The target is the MATH domain of Arabidopsis thaliana MATH domain and coiled-coil domain-containing protein At2g42470: QTSFTFEIDNFLEKGDAISPIFISGGCEWFIRVWQIEDHLAVTLSVPNLESLRYGWERRTKYSFIVLNQSGRELERTFEVEGLFCTELLEWCHPKVMPTNKLQEVCLENNKLIIEVQV

The starting antibody Fv, with heavy (HC) and light (LC) chains each numbered sequentially: VH: QVQLVESGGGVVRPGRSLRLSCAASGFTFSSYEMNWVRQAPGKGLEWVAYILKGIGFTYYRDSVKGRFTISRDDSKNTLYLQMNSLRTEDTAVYYCARDGFSRNKGKKKYQGMDVWGLGTTVTVSS VL: DIVMTQSPLSLSVTPGEPASISCRSSQSLDEQNGFVFLDWYLQKPGHSPQLLIYLVSKRASGVPDRFSGSGSGTEYTLKISRVEAEDVGVYYCMQKFFSRITFGQGTKLEIK

Predicted starting complex, target first:
Amino acid sequence: QTSFTFEIDNFLEKGDAISPIFISGGCEWFIRVWQIEDHLAVTLSVPNLESLRYGWERRTKYSFIVLNQSGRELERTFEVEGLFCTELLEWCHPKVMPTNKLQEVCLENNKLIIEVQV
Amino acid sequence: QVQLVESGGGVVRPGRSLRLSCAASGFTFSSYEMNWVRQAPGKGLEWVAYILKGIGFTYYRDSVKGRFTISRDDSKNTLYLQMNSLRTEDTAVYYCARDGFSRNKGKKKYQGMDVWGLGTTVTVSS
Amino acid sequence: DIVMTQSPLSLSVTPGEPASISCRSSQSLDEQNGFVFLDWYLQKPGHSPQLLIYLVSKRASGVPDRFSGSGSGTEYTLKISRVEAEDVGVYYCMQKFFSRITFGQGTKLEIK
Repeated sequence: QTSFTFEIDNFLEKGDAISPIFISGGCEWFIRVWQIEDHLAVTLSVPNLESLRYGWERRTKYSFIVLNQSGRELERTFEVEGLFCTELLEWCHPKVMPTNKLQEVCLENNKLIIEVQV
Repeated sequence: QVQLVESGGGVVRPGRSLRLSCAASGFTFSSYEMNWVRQAPGKGLEWVAYILKGIGFTYYRDSVKGRFTISRDDSKNTLYLQMNSLRTEDTAVYYCARDGFSRNKGKKKYQGMDVWGLGTTVTVSS
Repeated sequence: DIVMTQSPLSLSVTPGEPASISCRSSQSLDEQNGFVFLDWYLQKPGHSPQLLIYLVSKRASGVPDRFSGSGSGTEYTLKISRVEAEDVGVYYCMQKFFSRITFGQGTKLEIK
């Protein structure tokens, strides 16, 4: 597994953000970081459905980590295994961090920093 | 205020092409995902395609994949649907709809398709 | 594809009485993403659709509290506690799984 770090300026005002494409384990991925109900949620997605062959699938273990500016871990999700295939191109962690804690993190440095381990 | 206006519908023969446009106003278009939804005469709603904000990836229902292309021009606040190789079963009113969210205490919360246009009619007949 | 099946396909309701519309999915929606992106839309006669309920149970802005949504797994319900004349139209459930979006076939509500 490798990791990707996504920094989001002014997240509380934006409310969501979509990462650039990154490569991990020979696959392309992107994440959406967003607020749903009373939690920060992160969705891991496979781009470019058109280039995937029929019957393509991948079992992937992934986790998300919220970091402060110095790279110290503030929250970490349990590692989850998801099956990605042409019918299921994405999986969401719905409760990465409670909104009230997210507000504290974002007010301190006006940034949200997410590390994805895939 | 917040408004979506579709145009470009018409009557065409099978196998031809049409390009639909959806002009957005009253909101920051580039901040929203957008959908096309259609409704055949006397039938229910049918999702056609959507396009992500930012990186702009596109998703389609299986029956239009390879024939239709959703696109957006954020500098013109306009959503497009290029429809090629039209078939009689593509006859419908086509709506554009934005994926919505609301502000609550300085943060955005996801909502469903909260703003719809009035639709533009596409008729495919020989 | 996930098939969304509504019942009834039509109903007539006396003003002031409750109404209930079911939406059943061909597979559980809970197991896909940890969220249930299940919406309800109303299309009034001669109008484009409007959002009523999102995320199973959340009312959209401006929607009266007589509308409520509930459900889990494969079964979802829209309830109107007291039907008014303005509620006439066709009601659609919709599931949104990021790569697969489908509507139910619609339920026409009429006033008796």

All structures and binding outcomes here are computed predictions, not measurements.

## Step 1: HC K109Y and LC F35P

What happens with HC K109Y and LC F35P together? The pair is predicted to be advantageous and enters the working design. HC Tyr109 rests against target Glu37, which the lysine only grazes. LC Pro35 keeps the phenylalanine's contact with target Ile36 and trades Pro94 for Trp34, while LC Gln32 gains a backbone hydrogen bond with target Cys92. Either replacement could be responsible.

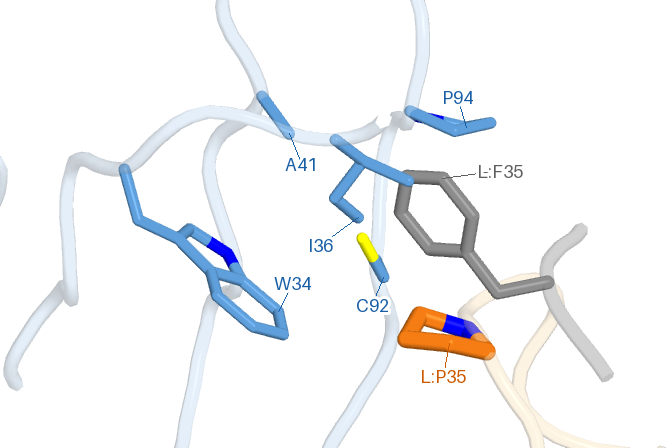
LC F35P, old side chain gray and new orange, with target Trp34, Ile36, Cys92 and Pro94 in blue. Each close-up shows one of several predicted models, with close polar atoms joined by dashes; some don't hold up in repeat predictions, and the text doesn't count them.

## Step 2: HC E33D/I55Q and LC Q32E

How do HC E33D/I55Q and LC Q32E fare? They are predicted to be tolerated, but are not kept. The shorter HC Asp33 preserves the salt bridge to target Arg32. HC Gln55 exchanges hydrophobic contact with target Ile18 and Phe30 for a hydrogen bond to the Ser19 backbone, and LC Glu32 loses the bond to target Cys92.

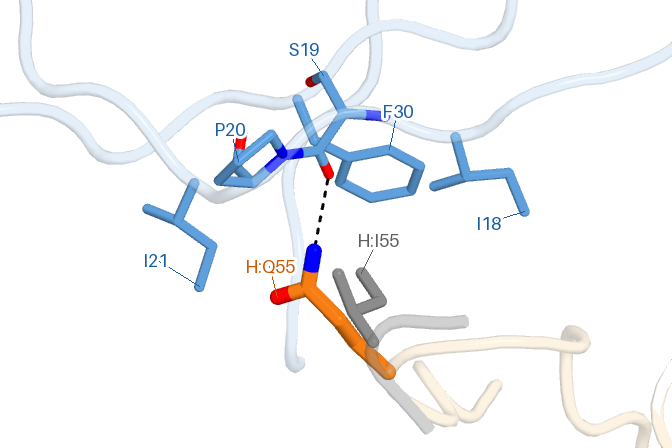
HC I55Q beside target Ile18, Ser19 and Phe30.

## Step 3: LC F98N

What about trading a ring for a small amide, LC F98N? This is computed to be favorable and is carried forward. The phenylalanine lies against target Arg32 and Glu90, whereas the asparagine hydrogen-bonds to the backbone of target Thr86, Glu87 and Leu89. An amide both donates and accepts hydrogen bonds, which probably suits this loop.

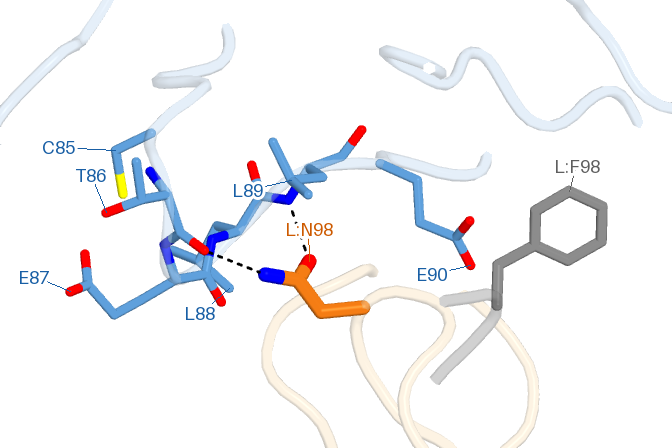
LC F98N near target Thr86 through Glu90, with the old binder overlaid on the new pose.

## Step 4: HC L52R

Does HC L52R suit its surroundings? It is inferior by the score, so leucine stays. Arginine keeps contact with target Phe30 and forms a salt bridge to Glu90, but leaves Ile18 and approaches the positive Arg32. Repulsion and lost packing plausibly outweigh the new bridge.

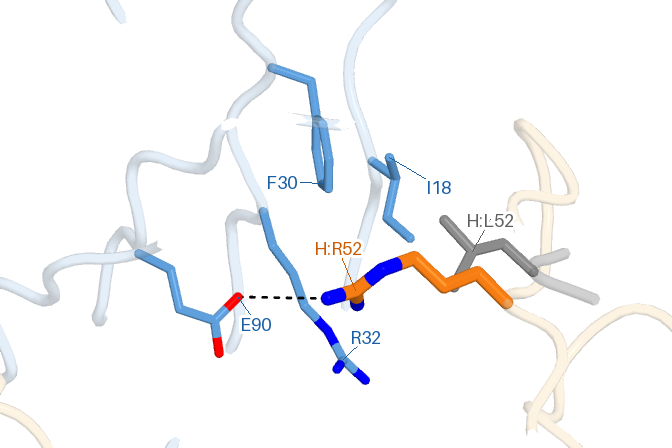
HC L52R among target Ile18, Phe30, Arg32 and Glu90.

## Step 5: HC I55Q/K107S and LC E31H

What follows from HC I55Q/K107S with LC E31H? The result is level by the score, and the working design stands. HC position 55 shifts from target Ile18 to Pro20. HC Ser107 hydrogen-bonds to target Gln35, which the lysine merely brushes, while LC position 31 goes from marginal contact to no lasting contact.

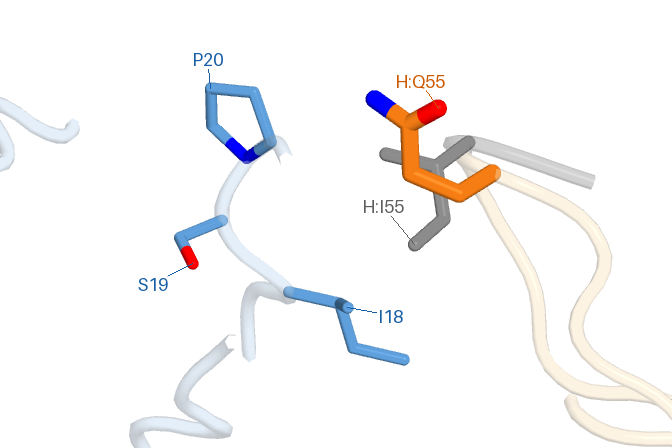
HC I55Q alongside target Ile18, Ser19 and Pro20.

## Step 6: HC K107R

Does the kind of positive side chain matter in HC K107R? The replacement is computed to be neutral and is set aside. Unlike the loosely placed lysine, arginine hydrogen-bonds to target Thr99 and the Glu37 backbone. HC Lys108 meanwhile loses its bond to target Lys14, and the added contacts bring no net gain.

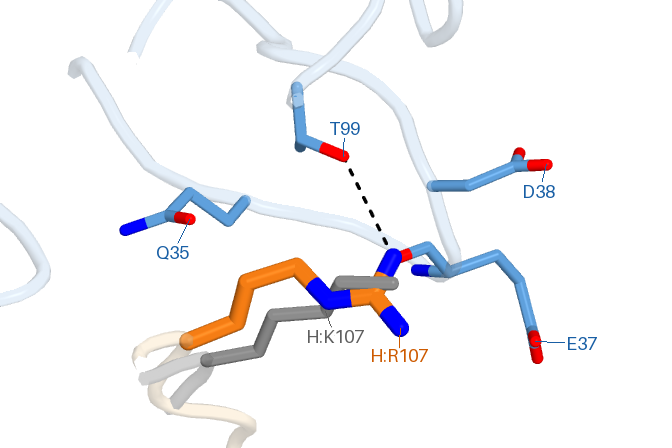
HC K107R with target Glu37, Asp38 and Thr99.

## Step 7: LC N98S

Can serine stand in for asparagine through LC N98S? It is predicted to be tolerated, though asparagine remains. Serine holds the hydrogen bond to the target Leu89 backbone and drops those to Thr86 and Glu87. A small polar residue reaching this backbone may be enough.

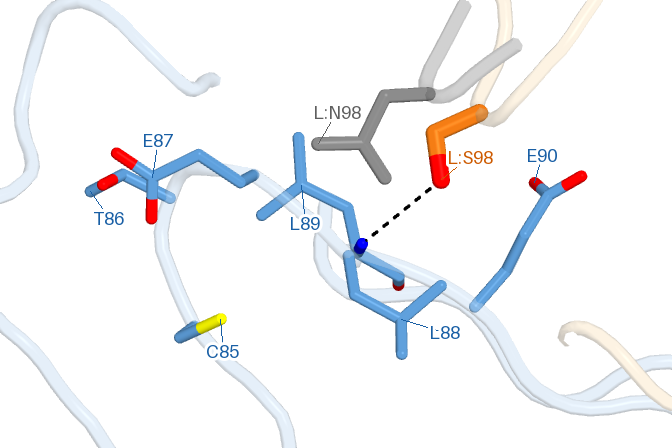
LC N98S beside target Thr86, Glu87 and Leu89.

## Step 8: LC E31D/N33Y/G34I

How does the interface respond to LC E31D/N33Y/G34I? The set is predicted to be severely damaging and is discarded. LC Tyr33 meets target His93 and Pro94, while LC Ile34 takes over the asparagine's contact with target Trp91. LC Gln32 loses its bond to target Cys92. Adding bulk and removing a flexible glycine may reshape the binder's loop, but no single replacement can be blamed.

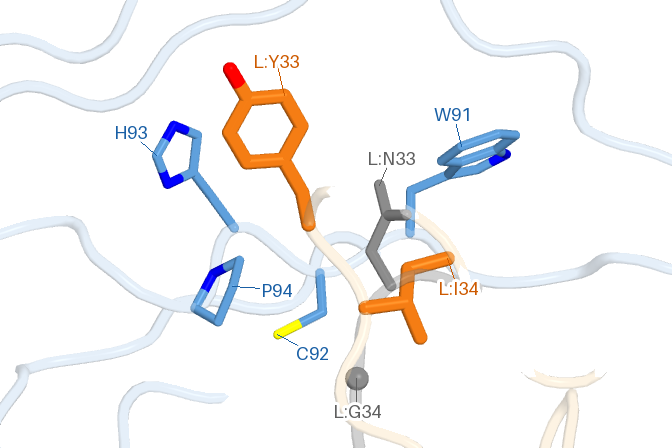
LC N33Y/G34I near target Trp91, Cys92, His93 and Pro94.

## Step 9: HC I55Q/K107R and LC Q32E

What if HC I55Q/K107R and LC Q32E are combined? The combination is computed to be unfavorable and is dropped. HC Arg107 again bonds to target Thr99, but HC Gln55 only skims target Ile18. LC Glu32 gives up the glutamine's bonds to the target Glu90 and Cys92 backbones. Each replacement appears earlier in a tolerated variant, so loosening both patches at once may be the cost.

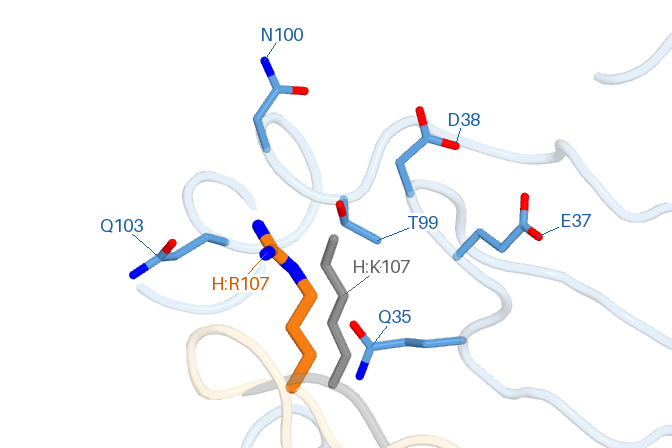
HC K107R near target Gln35, Thr99 and Gln103.

## Step 10: HC K107M and LC Q32D/F37Y

Where do HC K107M and LC Q32D/F37Y lead? By the score, little changes, and none is retained. HC Met107 packs more fully than lysine, against target Leu12, Gln35, Thr99 and Gln103, and LC Tyr37 preserves contact with target Trp34. LC Asp32 keeps the bond to target Cys92 but puts negative charge beside Glu90, perhaps offsetting the added packing.

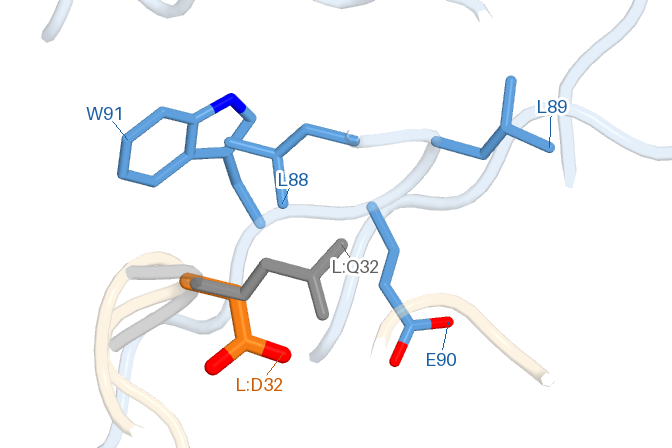
LC Q32D beside target Leu88, Glu90 and Trp91.

## Step 11: HC R103W and LC R100Y

What do aromatic rings bring in HC R103W and LC R100Y? The pair is predicted to be tolerated, leaving the working design unchanged. Tryptophan swaps a hydrogen bond to the target Leu12 backbone for packing along Glu13, Lys14 and Gly15. Tyrosine settles against target Leu49, previously scarcely reached.

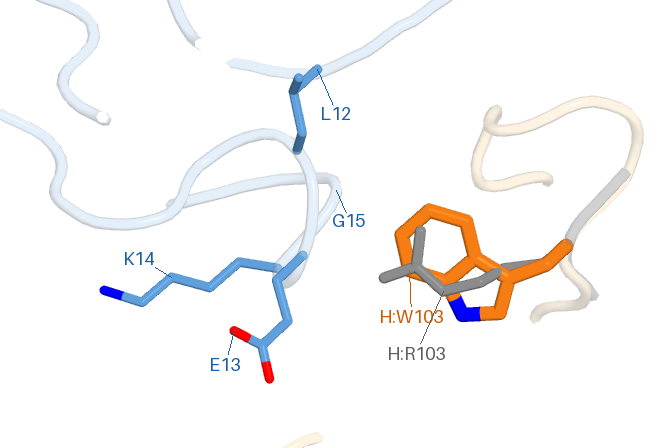
HC R103W with target Leu12 through Gly15.

## Step 12: HC E33D/K107S and LC E31F

And HC E33D/K107S with LC E31F? This variant is far superior by the score and becomes the working design. HC Asp33 retains the bridge to target Arg32, and HC Ser107 replaces glancing contacts with a hydrogen bond to target Gln103. LC Phe31 covers target Leu88, a hydrophobic residue the glutamate hardly meets. Since both HC replacements appear in earlier neutral variants, the phenylalanine is a tempting explanation, but it is not tested alone.

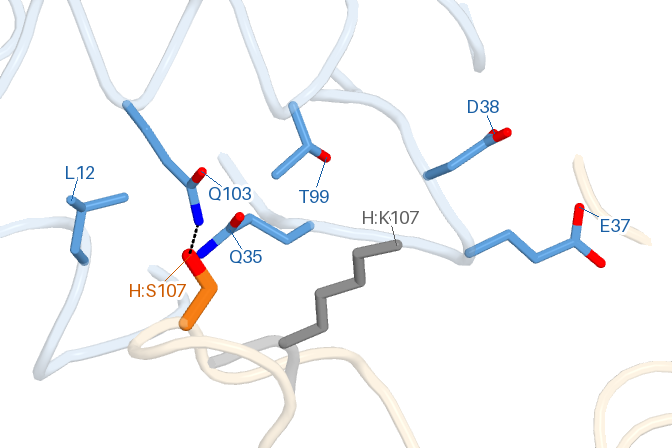
HC K107S among target Gln35, Thr99 and Gln103.

## Step 13: HC I55Q

What does HC I55Q do by itself? It is computed to be neutral, and isoleucine stays. Contact moves from target Ile18 to Pro20, suggesting that this position does not require a hydrophobic side chain.

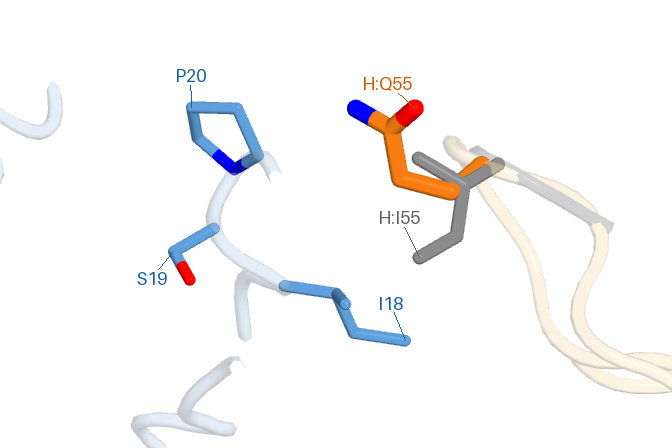
HC I55Q next to target Ile18, Ser19 and Pro20.

## Step 14: HC Y109W

How does a larger ring, HC Y109W, compare? It is predicted to be damaging, so tyrosine is kept. Tryptophan still touches target Gln35, Glu37 and Thr99 and adds Asp38, but lacks the tyrosine's hydrogen bond to Thr99. HC Ser107 also loses its bond to target Gln103. These polar losses may explain the decline.

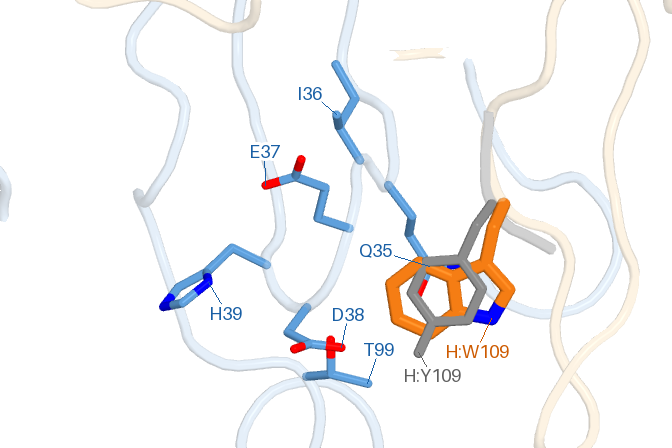
HC Y109W with target Gln35, Glu37, Asp38 and Thr99.

## What this target wants

The best design overall, from step 12, is far superior to the start by the score and carries HC E33D/K107S/K109Y and LC E31F/F35P/F98N: VH: QVQLVESGGGVVRPGRSLRLSCAASGFTFSSYDMNWVRQAPGKGLEWVAYILKGIGFTYYRDSVKGRFTISRDDSKNTLYLQMNSLRTEDTAVYYCARDGFSRNKGSKYYQGMDVWGLGTTVTVSS VL: DIVMTQSPLSLSVTPGEPASISCRSSQSLDFQNGPVFLDWYLQKPGHSPQLLIYLVSKRASGVPDRFSGSGSGTEYTLKISRVEAEDVGVYYCMQKFNSRITFGQGTKLEIK

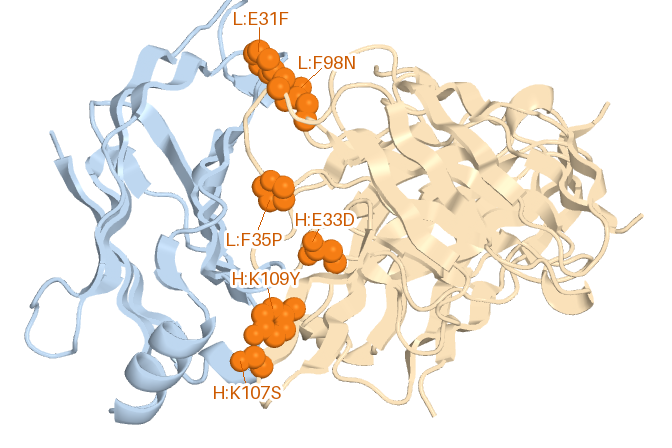
The final complex, with the target pale blue, the binder pale orange and side chains that differ from the start as orange spheres.

The predictions favor an acid at HC 33 facing target Arg32, leucine at HC 52 against target Ile18 and Phe30, and a small polar residue at LC 98 bonding to the target backbone around Leu89. At HC 109 they prefer tyrosine, which both packs and bonds to target Thr99. Less certainly, they favor LC Phe31 on target Leu88 and LC Pro35 on target Ile36. HC positions 55 and 107 accept varied side chains.

They argue against arginine at HC 52, tryptophan at HC 109 and, on evidence from combined replacements, extra bulk at LC 33 and 34. An acid at LC 32, near target Glu90, appears in no improved variant.